# Nanobody contacts on a 5-carboxymethyl-2-hydroxymuconate isomerase

The surface covered by the nanobody (VHH) was made up mostly of loops of its target, 5-carboxymethyl-2-hydroxymuconate isomerase from Rhodospirillales. All structures and effects reported here were computed from predictions of the complex, and none was measured.

Target sequence: MPHLIIEYAAPLAEDINIQDLVEAVFTGAVQSGLFNTKAIKARAHACDNYWVGGTKQAFVHVEIKLLPGRNNDQKKDLTQRVFDQVSAHVKDDVAISVELNDLDANCYTKHS

Starting nanobody: EVQLVESGGGLVQAGGSLRLSCVASGIDLNTFGIAWYRQPPGNERDWVATINGVGTNYADSVKGRFTVSRDNAKNTLYLQMNSLEPEDTATYYCWDDDDVIWGQGTLVTVSS

Backbone model:
Amino acid sequence: MPHLIIEYAAPLAEDINIQDLVEAVFTGAVQSGLFNTKAIKARAHACDNYWVGGTKQAFVHVEIKLLPGRNNDQKKDLTQRVFDQVSAHVKDDVAISVELNDLDANCYTKHS
Amino acid sequence: EVQLVESGGGLVQAGGSLRLSCVASGIDLNTFGIAWYRQPPGNERDWVATINGVGTNYADSVKGRFTVSRDNAKNTLYLQMNSLEPEDTATYYCWDDDDVIWGQGTLVTVSS
Repeated sequence: MPHLIIEYAAPLAEDINIQDLVEAVFTGAVQSGLFNTKAIKARAHACDNYWVGGTKQAFVHVEIKLLPGRNNDQKKDLTQRVFDQVSAHVKDDVAISVELNDLDANCYTKHS
Repeated sequence: EVQLVESGGGLVQAGGSLRLSCVASGIDLNTFGIAWYRQPPGNERDWVATINGVGTNYADSVKGRFTVSRDNAKNTLYLQMNSLEPEDTATYYCWDDDDVIWGQGTLVTVSS
């Protein structure tokens, strides 16, 4: 665990390779040093319907779901690394946001 | 498969010290995301400490009293517990937060 989930304005796929964006976000998580690389999962969902600041401004939003055990400095570094990876793949006018949320370790189940 | 086996629990007087061990197999402790959790009687598991590639992090309730370390040659994670309090009574688990695998745990009982 973590999961890195990208929501992006669908028209961006005409300008950038979305698989490259997914791999860049994955790389940001690897470079944070916080996770076993084998456990990192990144994916993207196209948004056909969106409204940003009252317009169809293109956007990329990344939600990071992780388990407890990181402090605020480590979490801040992670969001910045993921932000920088996204920023390098999109035009300056694309809105970018990255957030993270700790899950409850008692309520998370997986098969390895 | 990943397997984590805890040991070193026991009965100890308040103010005392105890060292727990966690022997890992199926995972290289040179990777990240290994943690200690504890489950007080009748309660859910609480996060205690994490060691990763960036450093160590501690819950506020144990900070300054508990120290996490690892011995990569023995593939073993340690929890040194000092200045133990009755509130530290719990079953202690080591846990790979990437694979979400719980062992049987080791019981620590702190008597007043």

Residues are numbered sequentially along each chain, without an antibody numbering scheme. Three stretches of the target formed most of the site. Gly33 to Asn36 faced CDR1, CDR2 and part of CDR3. Leu67 to Asn71, with the helical Gln74, met CDR2, CDR3 and the framework, while the C-terminal segment around Tyr108 and Lys110 lay against CDR3. Each step mutated the binder and was compared with the parent sequence, the best design up to that point.

## The target's Arg70 loop and the neighbouring CDR1

In step 1, Asn57→Asp + Asp97→Ile ranked worse than the starting sequence, which remained the parent. In CDR2, Asn57 had hydrogen-bonded to the target's Gly69 backbone, Asn71 and Gln74, whereas Asp57, lacking an amide donor, bonded only to the Asn71 backbone. In CDR3, Ile97 gave up the salt bridge to the target's Arg70 and only grazed Leu67. The binder's Asp98 took over the bridge, apparently without making up for the losses.

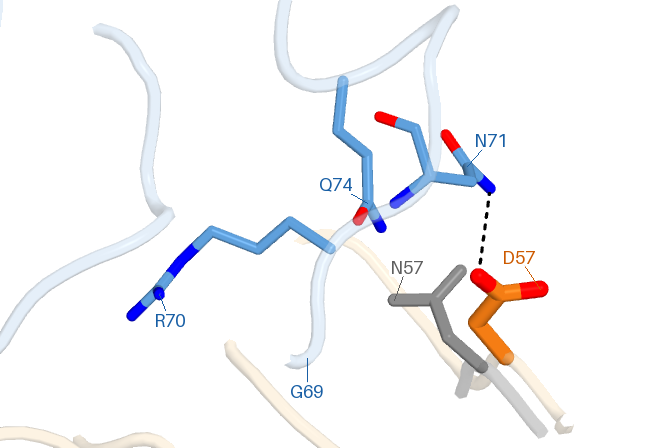
Asn57→Asp beside the target's Gly69, Arg70, Asn71 and Gln74, with the old side chain in gray, the new one in orange and target residues in blue. Only one of the repeated predictions is pictured each time, with dashes for its possible hydrogen bonds; a bond that most other predictions lack is treated as absent in the text.

Step 2, Thr31→Asp, left the ranking essentially unchanged and was not kept. This CDR1 threonine had no consistent partner, and the aspartate merely brushed the target's Asn36, suggesting a position at the edge of the interface.

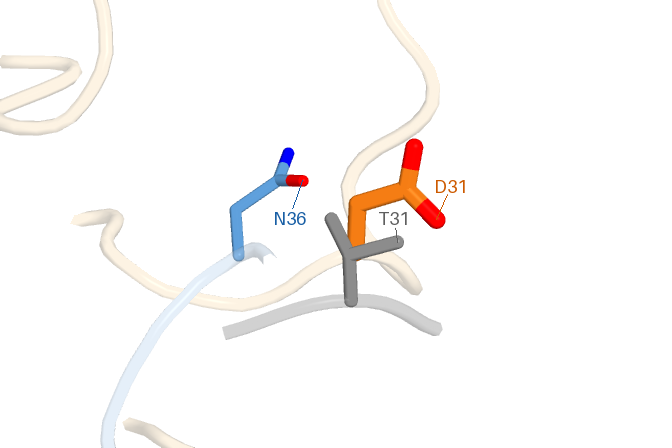
Thr31→Asp near the target's Asn36.

Phe32→Ser + Gly33→Ile + Asp97→Glu, in step 3, came out ahead in the prediction and became the parent sequence. Ser32 gave up the phenylalanine's packing against the target's Gly33 and Phe35, but Ile33 now reached Phe35 from a position that had lacked a side chain. Glu97 retained the contact with the target's Leu67 and the salt bridge to Arg70. Moving the hydrophobic contact along CDR1 may have improved the fit, although no mutation could be credited alone.

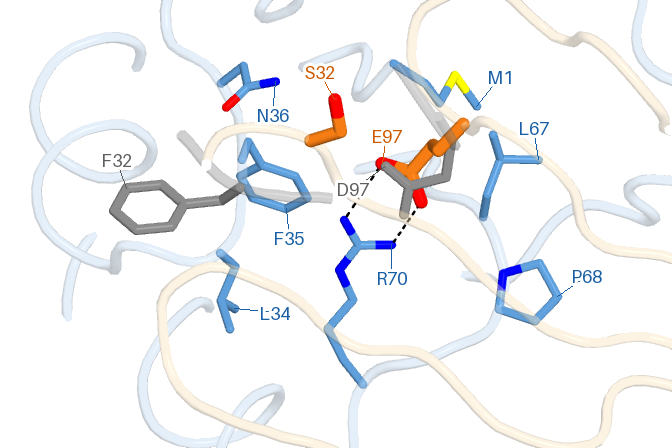
Asp97→Glu and Phe32→Ser, with target residues including Phe35, Leu67 and Arg70.

## Contacts around the target's Leu67 and Phe35

Step 4 introduced Thr50→Asp + Trp95→Phe + Glu97→Pro, which ranked far worse and was discarded. Asp50 still lay against the target's Gly69, and Phe95 still met Leu67 and Ala105. Pro97 gained a backbone hydrogen bond to the target's Met1 but could not pair with Arg70. The missing salt bridge was a plausible cause, as were the new charge at position 50 and the smaller ring at 95.

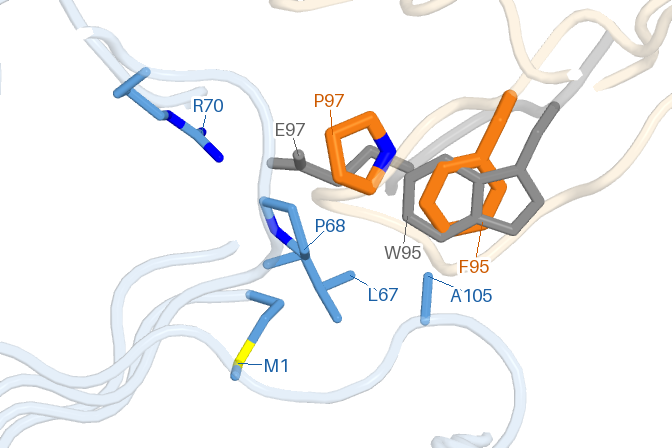
Glu97→Pro and Trp95→Phe beside the target's Met1, Leu67, Pro68, Arg70 and Ala105.

Ile33→Glu + Val100→Ile was predicted to destabilize the complex in step 5, so the parent stood. Glu33 made only glancing contacts where isoleucine had packed against the target's Phe35, and a carboxylate is generally a poor partner for an aromatic face. In CDR3, Ile100 met the target's Tyr108 and Lys110 just as valine had, though its extra bulk may also have mattered.

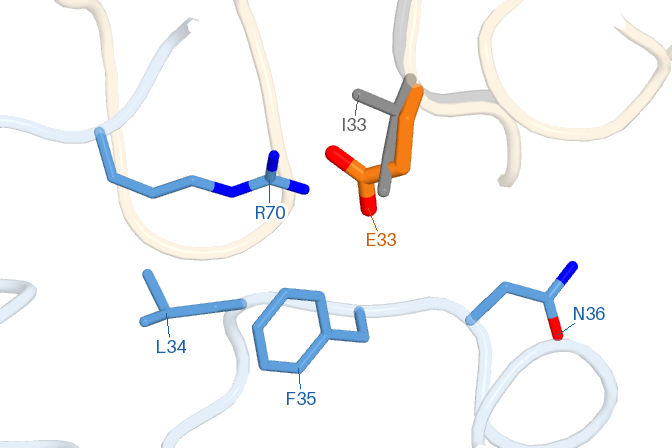
Ile33→Glu near the target's Leu34, Phe35, Asn36 and Arg70.

In step 6, Ile33→Tyr + Asp98→Ser came out behind and was dropped. Tyr33 spread along the target from Gly33 to Asn36 and hydrogen-bonded to the backbone there. Ser98 kept a backbone bond to the target's Lys110 but lost the aspartate's hydrogen bond to Asn36. Either that loss outweighed the wider contact, or the large ring fitted less well than its contacts implied.

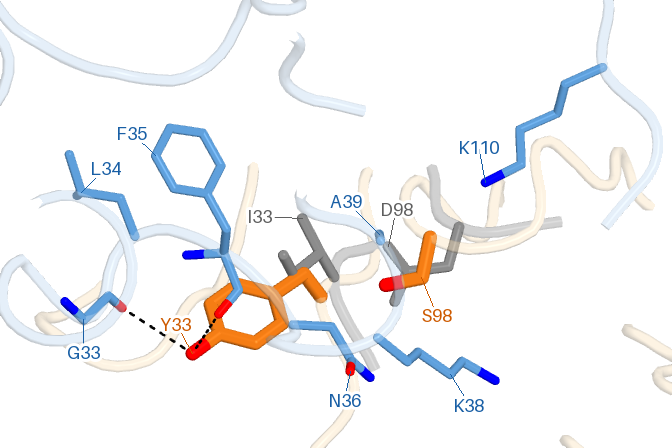
Asp98→Ser and Ile33→Tyr, with target residues including Gly33, Phe35, Asn36 and Lys110.

The pair Asn57→Val + Asp99→Tyr ranked level with the parent in step 7 and was not adopted. Val57 traded hydrogen bonds for packing against the target's Gly69, Arg70 and Asn71. Tyr99 rested on the terminal Ser112 of the target and formed a backbone hydrogen bond with it, where aspartate had made little contact. The polar contacts of Asn57 were therefore replaceable, at least in this combination.

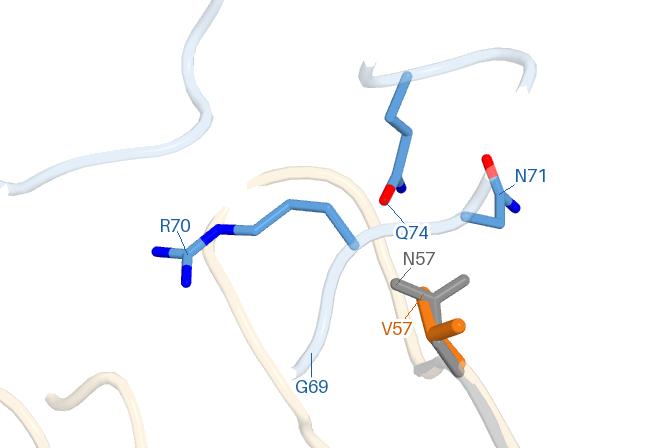
Asn57→Val beside the target's Gly69, Arg70, Asn71 and Gln74.

With Gly53→Asn + Trp95→Lys + Asp99→Ser, step 8 fell far behind in the prediction, and the parent was retained. Lys95 lost the tryptophan's packing on the target's Leu67 and Ala105, and the binder's Val100 and Trp102 lost contact with the target's Tyr108 and Ala105, respectively. Asn53 and Ser99 contributed almost no contact. Replacing an aromatic ring with a flexible, charged chain at a hydrophobic patch was the likeliest cause, though it was not tested separately.

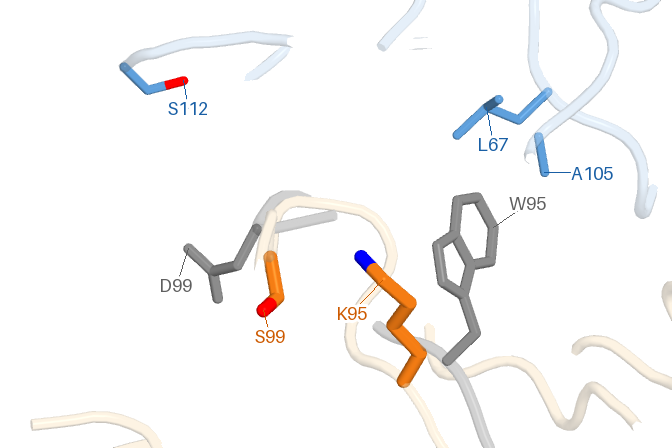
Trp95→Lys and Asp99→Ser near the target's Leu67, Ala105 and Ser112.

## CDR3 against the target's Tyr108 and Lys110

Val100→Trp, alone in step 9, ranked far worse and was set aside. Valine had fitted against the target's Tyr108 and Lys110, but the variant could not be placed on the target reliably. The indole may simply have been too large for the space.

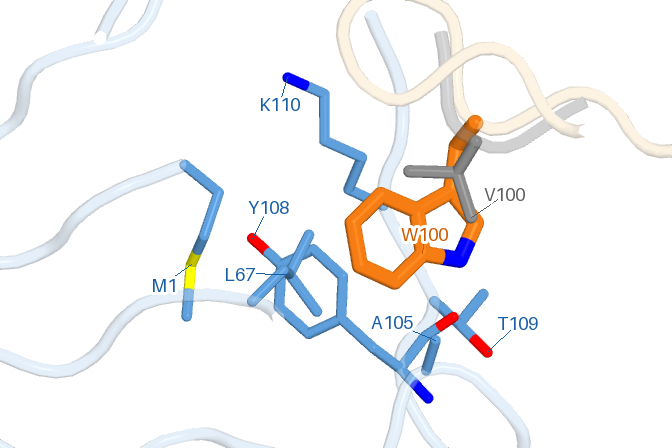
Val100→Trp laid onto the parent's pose, with target residues including Tyr108, Thr109 and Lys110.

In step 10, Val100→Arg was predicted to destabilize the complex strongly and was not kept. Arginine preserved the packing against the target's Tyr108 and Lys110 and added a hydrogen bond to the Tyr108 backbone, while the binder's Trp102 lost contact with the target's Ala105. Crowding would account for both this result and that of tryptophan, and a positive charge beside Lys110 may have added to the cost.

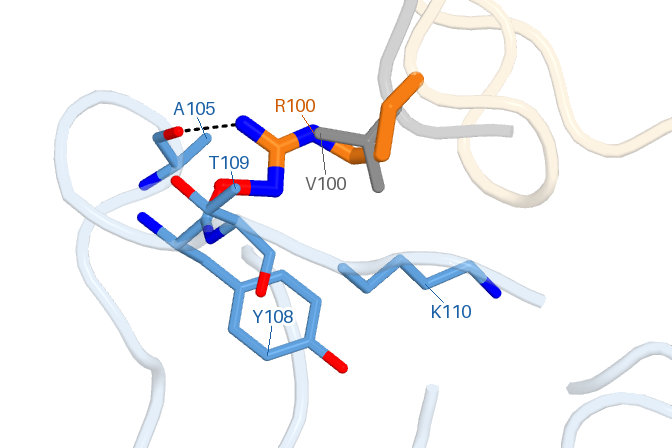
Val100→Arg beside the target's Ala105, Tyr108, Thr109 and Lys110.

## CDR1 and CDR2 along the target's Leu34 loop

Step 11, Ser32→Asn, made no appreciable difference to the ranking, and serine stayed. The asparagine hydrogen-bonded to the target's Asn36, where serine had no regular partner. A bond at the rim may gain little because water can satisfy the same groups.

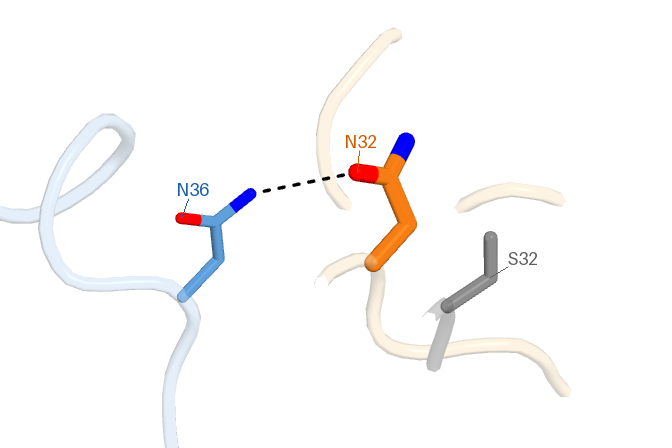
Ser32→Asn and the target's Asn36.

Asn52→Phe ranked better in step 12 and was carried forward. This CDR2 asparagine had only skimmed the target's Leu34 and Gly69, whereas the ring packed against Arg70. The gain came despite lost contacts nearby: binder Thr50 with target Gly69, binder Val54 with target Gly33, and the hydrogen bond from binder Asn57 to target Asn71. A larger nonpolar side chain probably filled a gap between the two target loops.

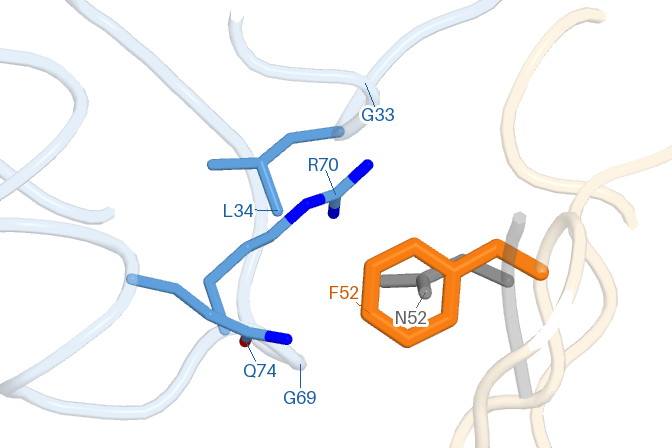
Asn52→Phe among the target's Gly33, Leu34, Gly69, Arg70 and Gln74.

Step 13 combined Phe52→Met + Val100→Ala, which was predicted to stabilize the complex further and became the parent sequence. Met52 packed on the target's Leu34 instead of Arg70, and the neighbouring contacts lost in step 12 returned. Ala100 still reached the target's Tyr108 and Lys110. Flexible methionine may have filled the gap with less disturbance, and alanine may have let CDR3 settle more closely, but their shares were not separated.

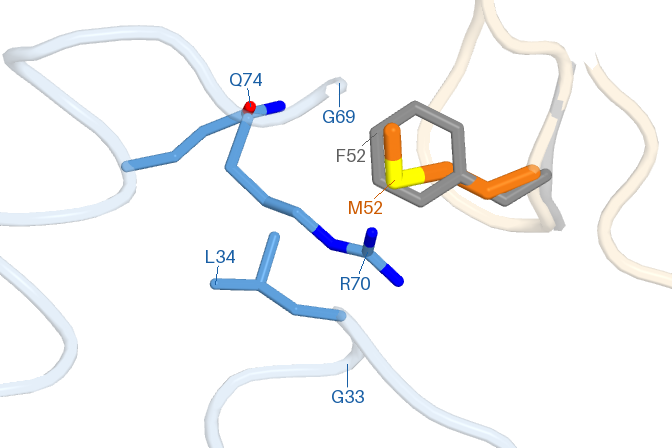
Phe52→Met among the target's Gly33, Leu34, Gly69, Arg70 and Gln74.

In step 14, Ile33→Glu + Ala100→Tyr came out far behind this new parent and was discarded. Glu33 stayed against the target's Phe35 and bonded to the Asn36 backbone, while Tyr100 added contact with Thr109 and a bond to the Tyr108 backbone. However, the binder's Asp98 lost its packing on the target's Asn36 and its backbone bond to Ser112, and framework Arg45 lost a hydrogen bond to the target's Asn106. Bulk at position 100 may have displaced its neighbours, though a cost from Glu33 could not be excluded.

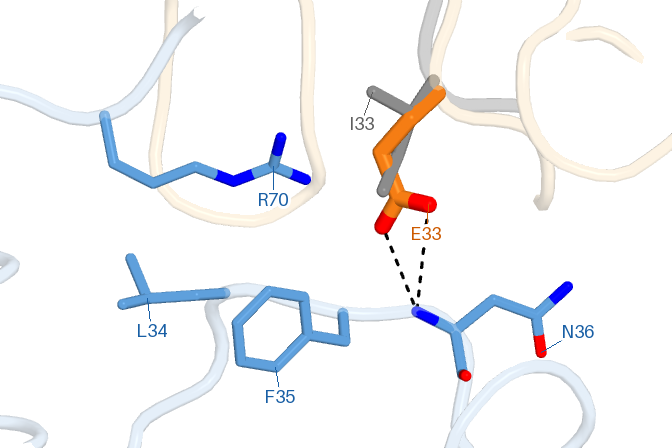
Ile33→Glu beside the target's Leu34, Phe35, Asn36 and Arg70.

## The polar network and the CDR1 edge

Thr50→Ser + Asn57→Asp + Asp98→Ser ranked far worse in step 15, leaving the parent in place. No dependable arrangement of the complex emerged, so the new contacts were unknown. In the parent, Thr50 and Asn57 engaged the target's Gly69 loop, and Asp98 linked its Asn36 to its C-terminal segment. Altering both regions together may have removed too much support.

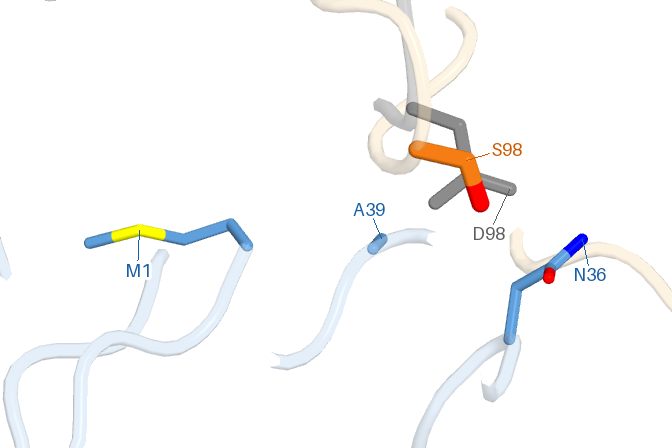
Asp98→Ser with the target's Met1, Asn36 and Ala39.

The charge reversals of step 16, Glu97→Arg + Asp99→Lys, were predicted to destabilize the complex severely and were not retained. The binder's position on the target became uncertain. Glu97 had paired with the target's Arg70, and Asp99 had hydrogen-bonded to Ser112, so the mutations probably exchanged attraction for repulsion on a surface bearing Arg70 and Lys110.

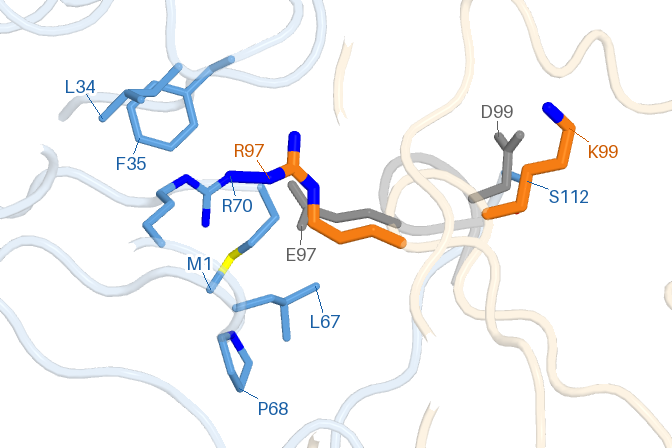
Glu97→Arg and Asp99→Lys, with target residues including Leu67, Arg70 and Ser112.

For Ile33→Val, in step 17, the prediction was about even with the parent, which kept its isoleucine. Valine preserved the packing on the target's Phe35, and modest contact changes elsewhere had no net effect. Either branched aliphatic side chain appeared sufficient.

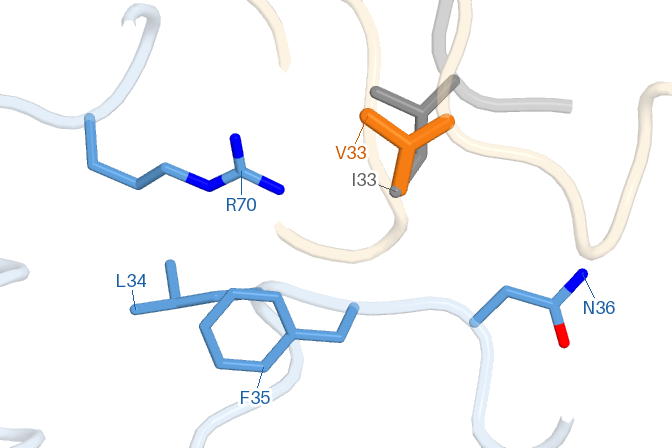
Ile33→Val beside the target's Leu34, Phe35, Asn36 and Arg70.

Step 18, Thr31→Gln, scarcely moved the ranking and was not carried forward. Both residues bonded to the target's Asn36 through their own backbone, which would explain why the side chain mattered little.

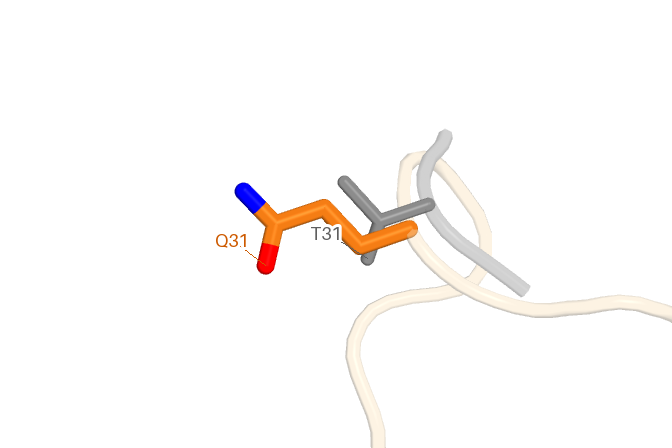
Thr31→Gln, with no target residue close enough to be drawn.

In step 19, Ile33→Val + Asn57→Ser + Glu97→Phe ranked far worse and was dropped. The prediction did not settle on a trustworthy binding mode. Since Val33 had been neutral alone, the cause more likely lay in shortening Asn57, which had bonded to the target's Gly69, Asn71 and Gln74, or in removing the acidic partner of its Arg70.

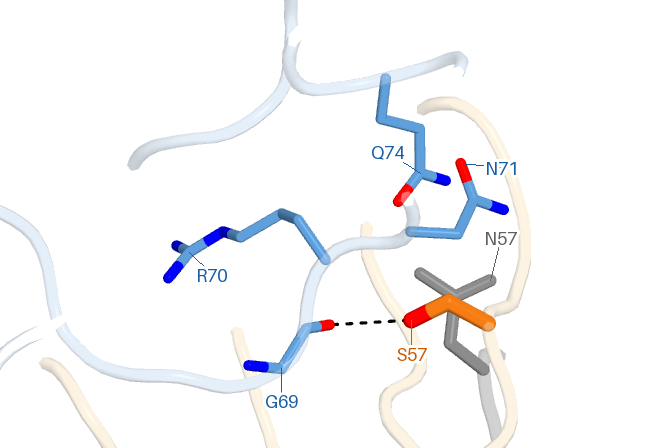
Asn57→Ser near the target's Gly69, Arg70, Asn71 and Gln74.

## The interface as a whole

The best design was that of step 13, which differed from the start by Phe32→Ser + Gly33→Ile + Asn52→Met + Asp97→Glu + Val100→Ala. It ranked far better than the starting nanobody, and its interface was predicted with confidence.

Final sequence: EVQLVESGGGLVQAGGSLRLSCVASGIDLNTSIIAWYRQPPGNERDWVATIMGVGTNYADSVKGRFTVSRDNAKNTLYLQMNSLEPEDTATYYCWDEDDAIWGQGTLVTVSS

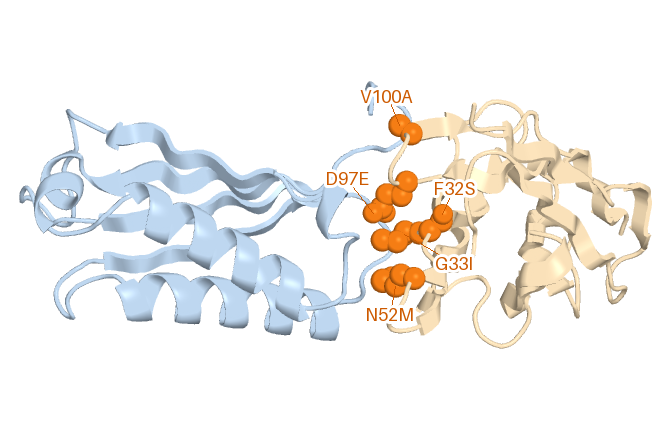
The final complex, with the target in pale blue, the binder in pale orange and side chains that differ from the start as orange spheres.

The predictions favored nonpolar side chains of suitable size on this target: isoleucine or valine at binder position 33 against the target's Phe35, and methionine or phenylalanine at 52 between its Leu34 and Arg70. Tryptophan at 95, over the target's Leu67 and Ala105, was present in every favored design. Position 100 appeared to need a small residue, alanine or valine, against the target's Tyr108 and Lys110.

Among polar contacts, the predictions favored an acid at binder position 97 facing the target's Arg70, and Asp98 beside its Asn36. Every variant lacking either ranked worse, although always with other mutations present. Asn57 suited the target's Gly69, Asn71 and Gln74, but valine was tolerated there alongside Tyr99. Binder positions 31 and 32 accepted the polar replacements tried without benefit.

The clearest thing to avoid was a large side chain at binder position 100. Glutamate or tyrosine at 33, aspartate or serine at 57, and positive charges in CDR3 also appeared only in designs that came out behind. Added hydrogen bonds alone were an unreliable guide, and the predictions favored filling nonpolar gaps without crowding while keeping CDR3 acidic.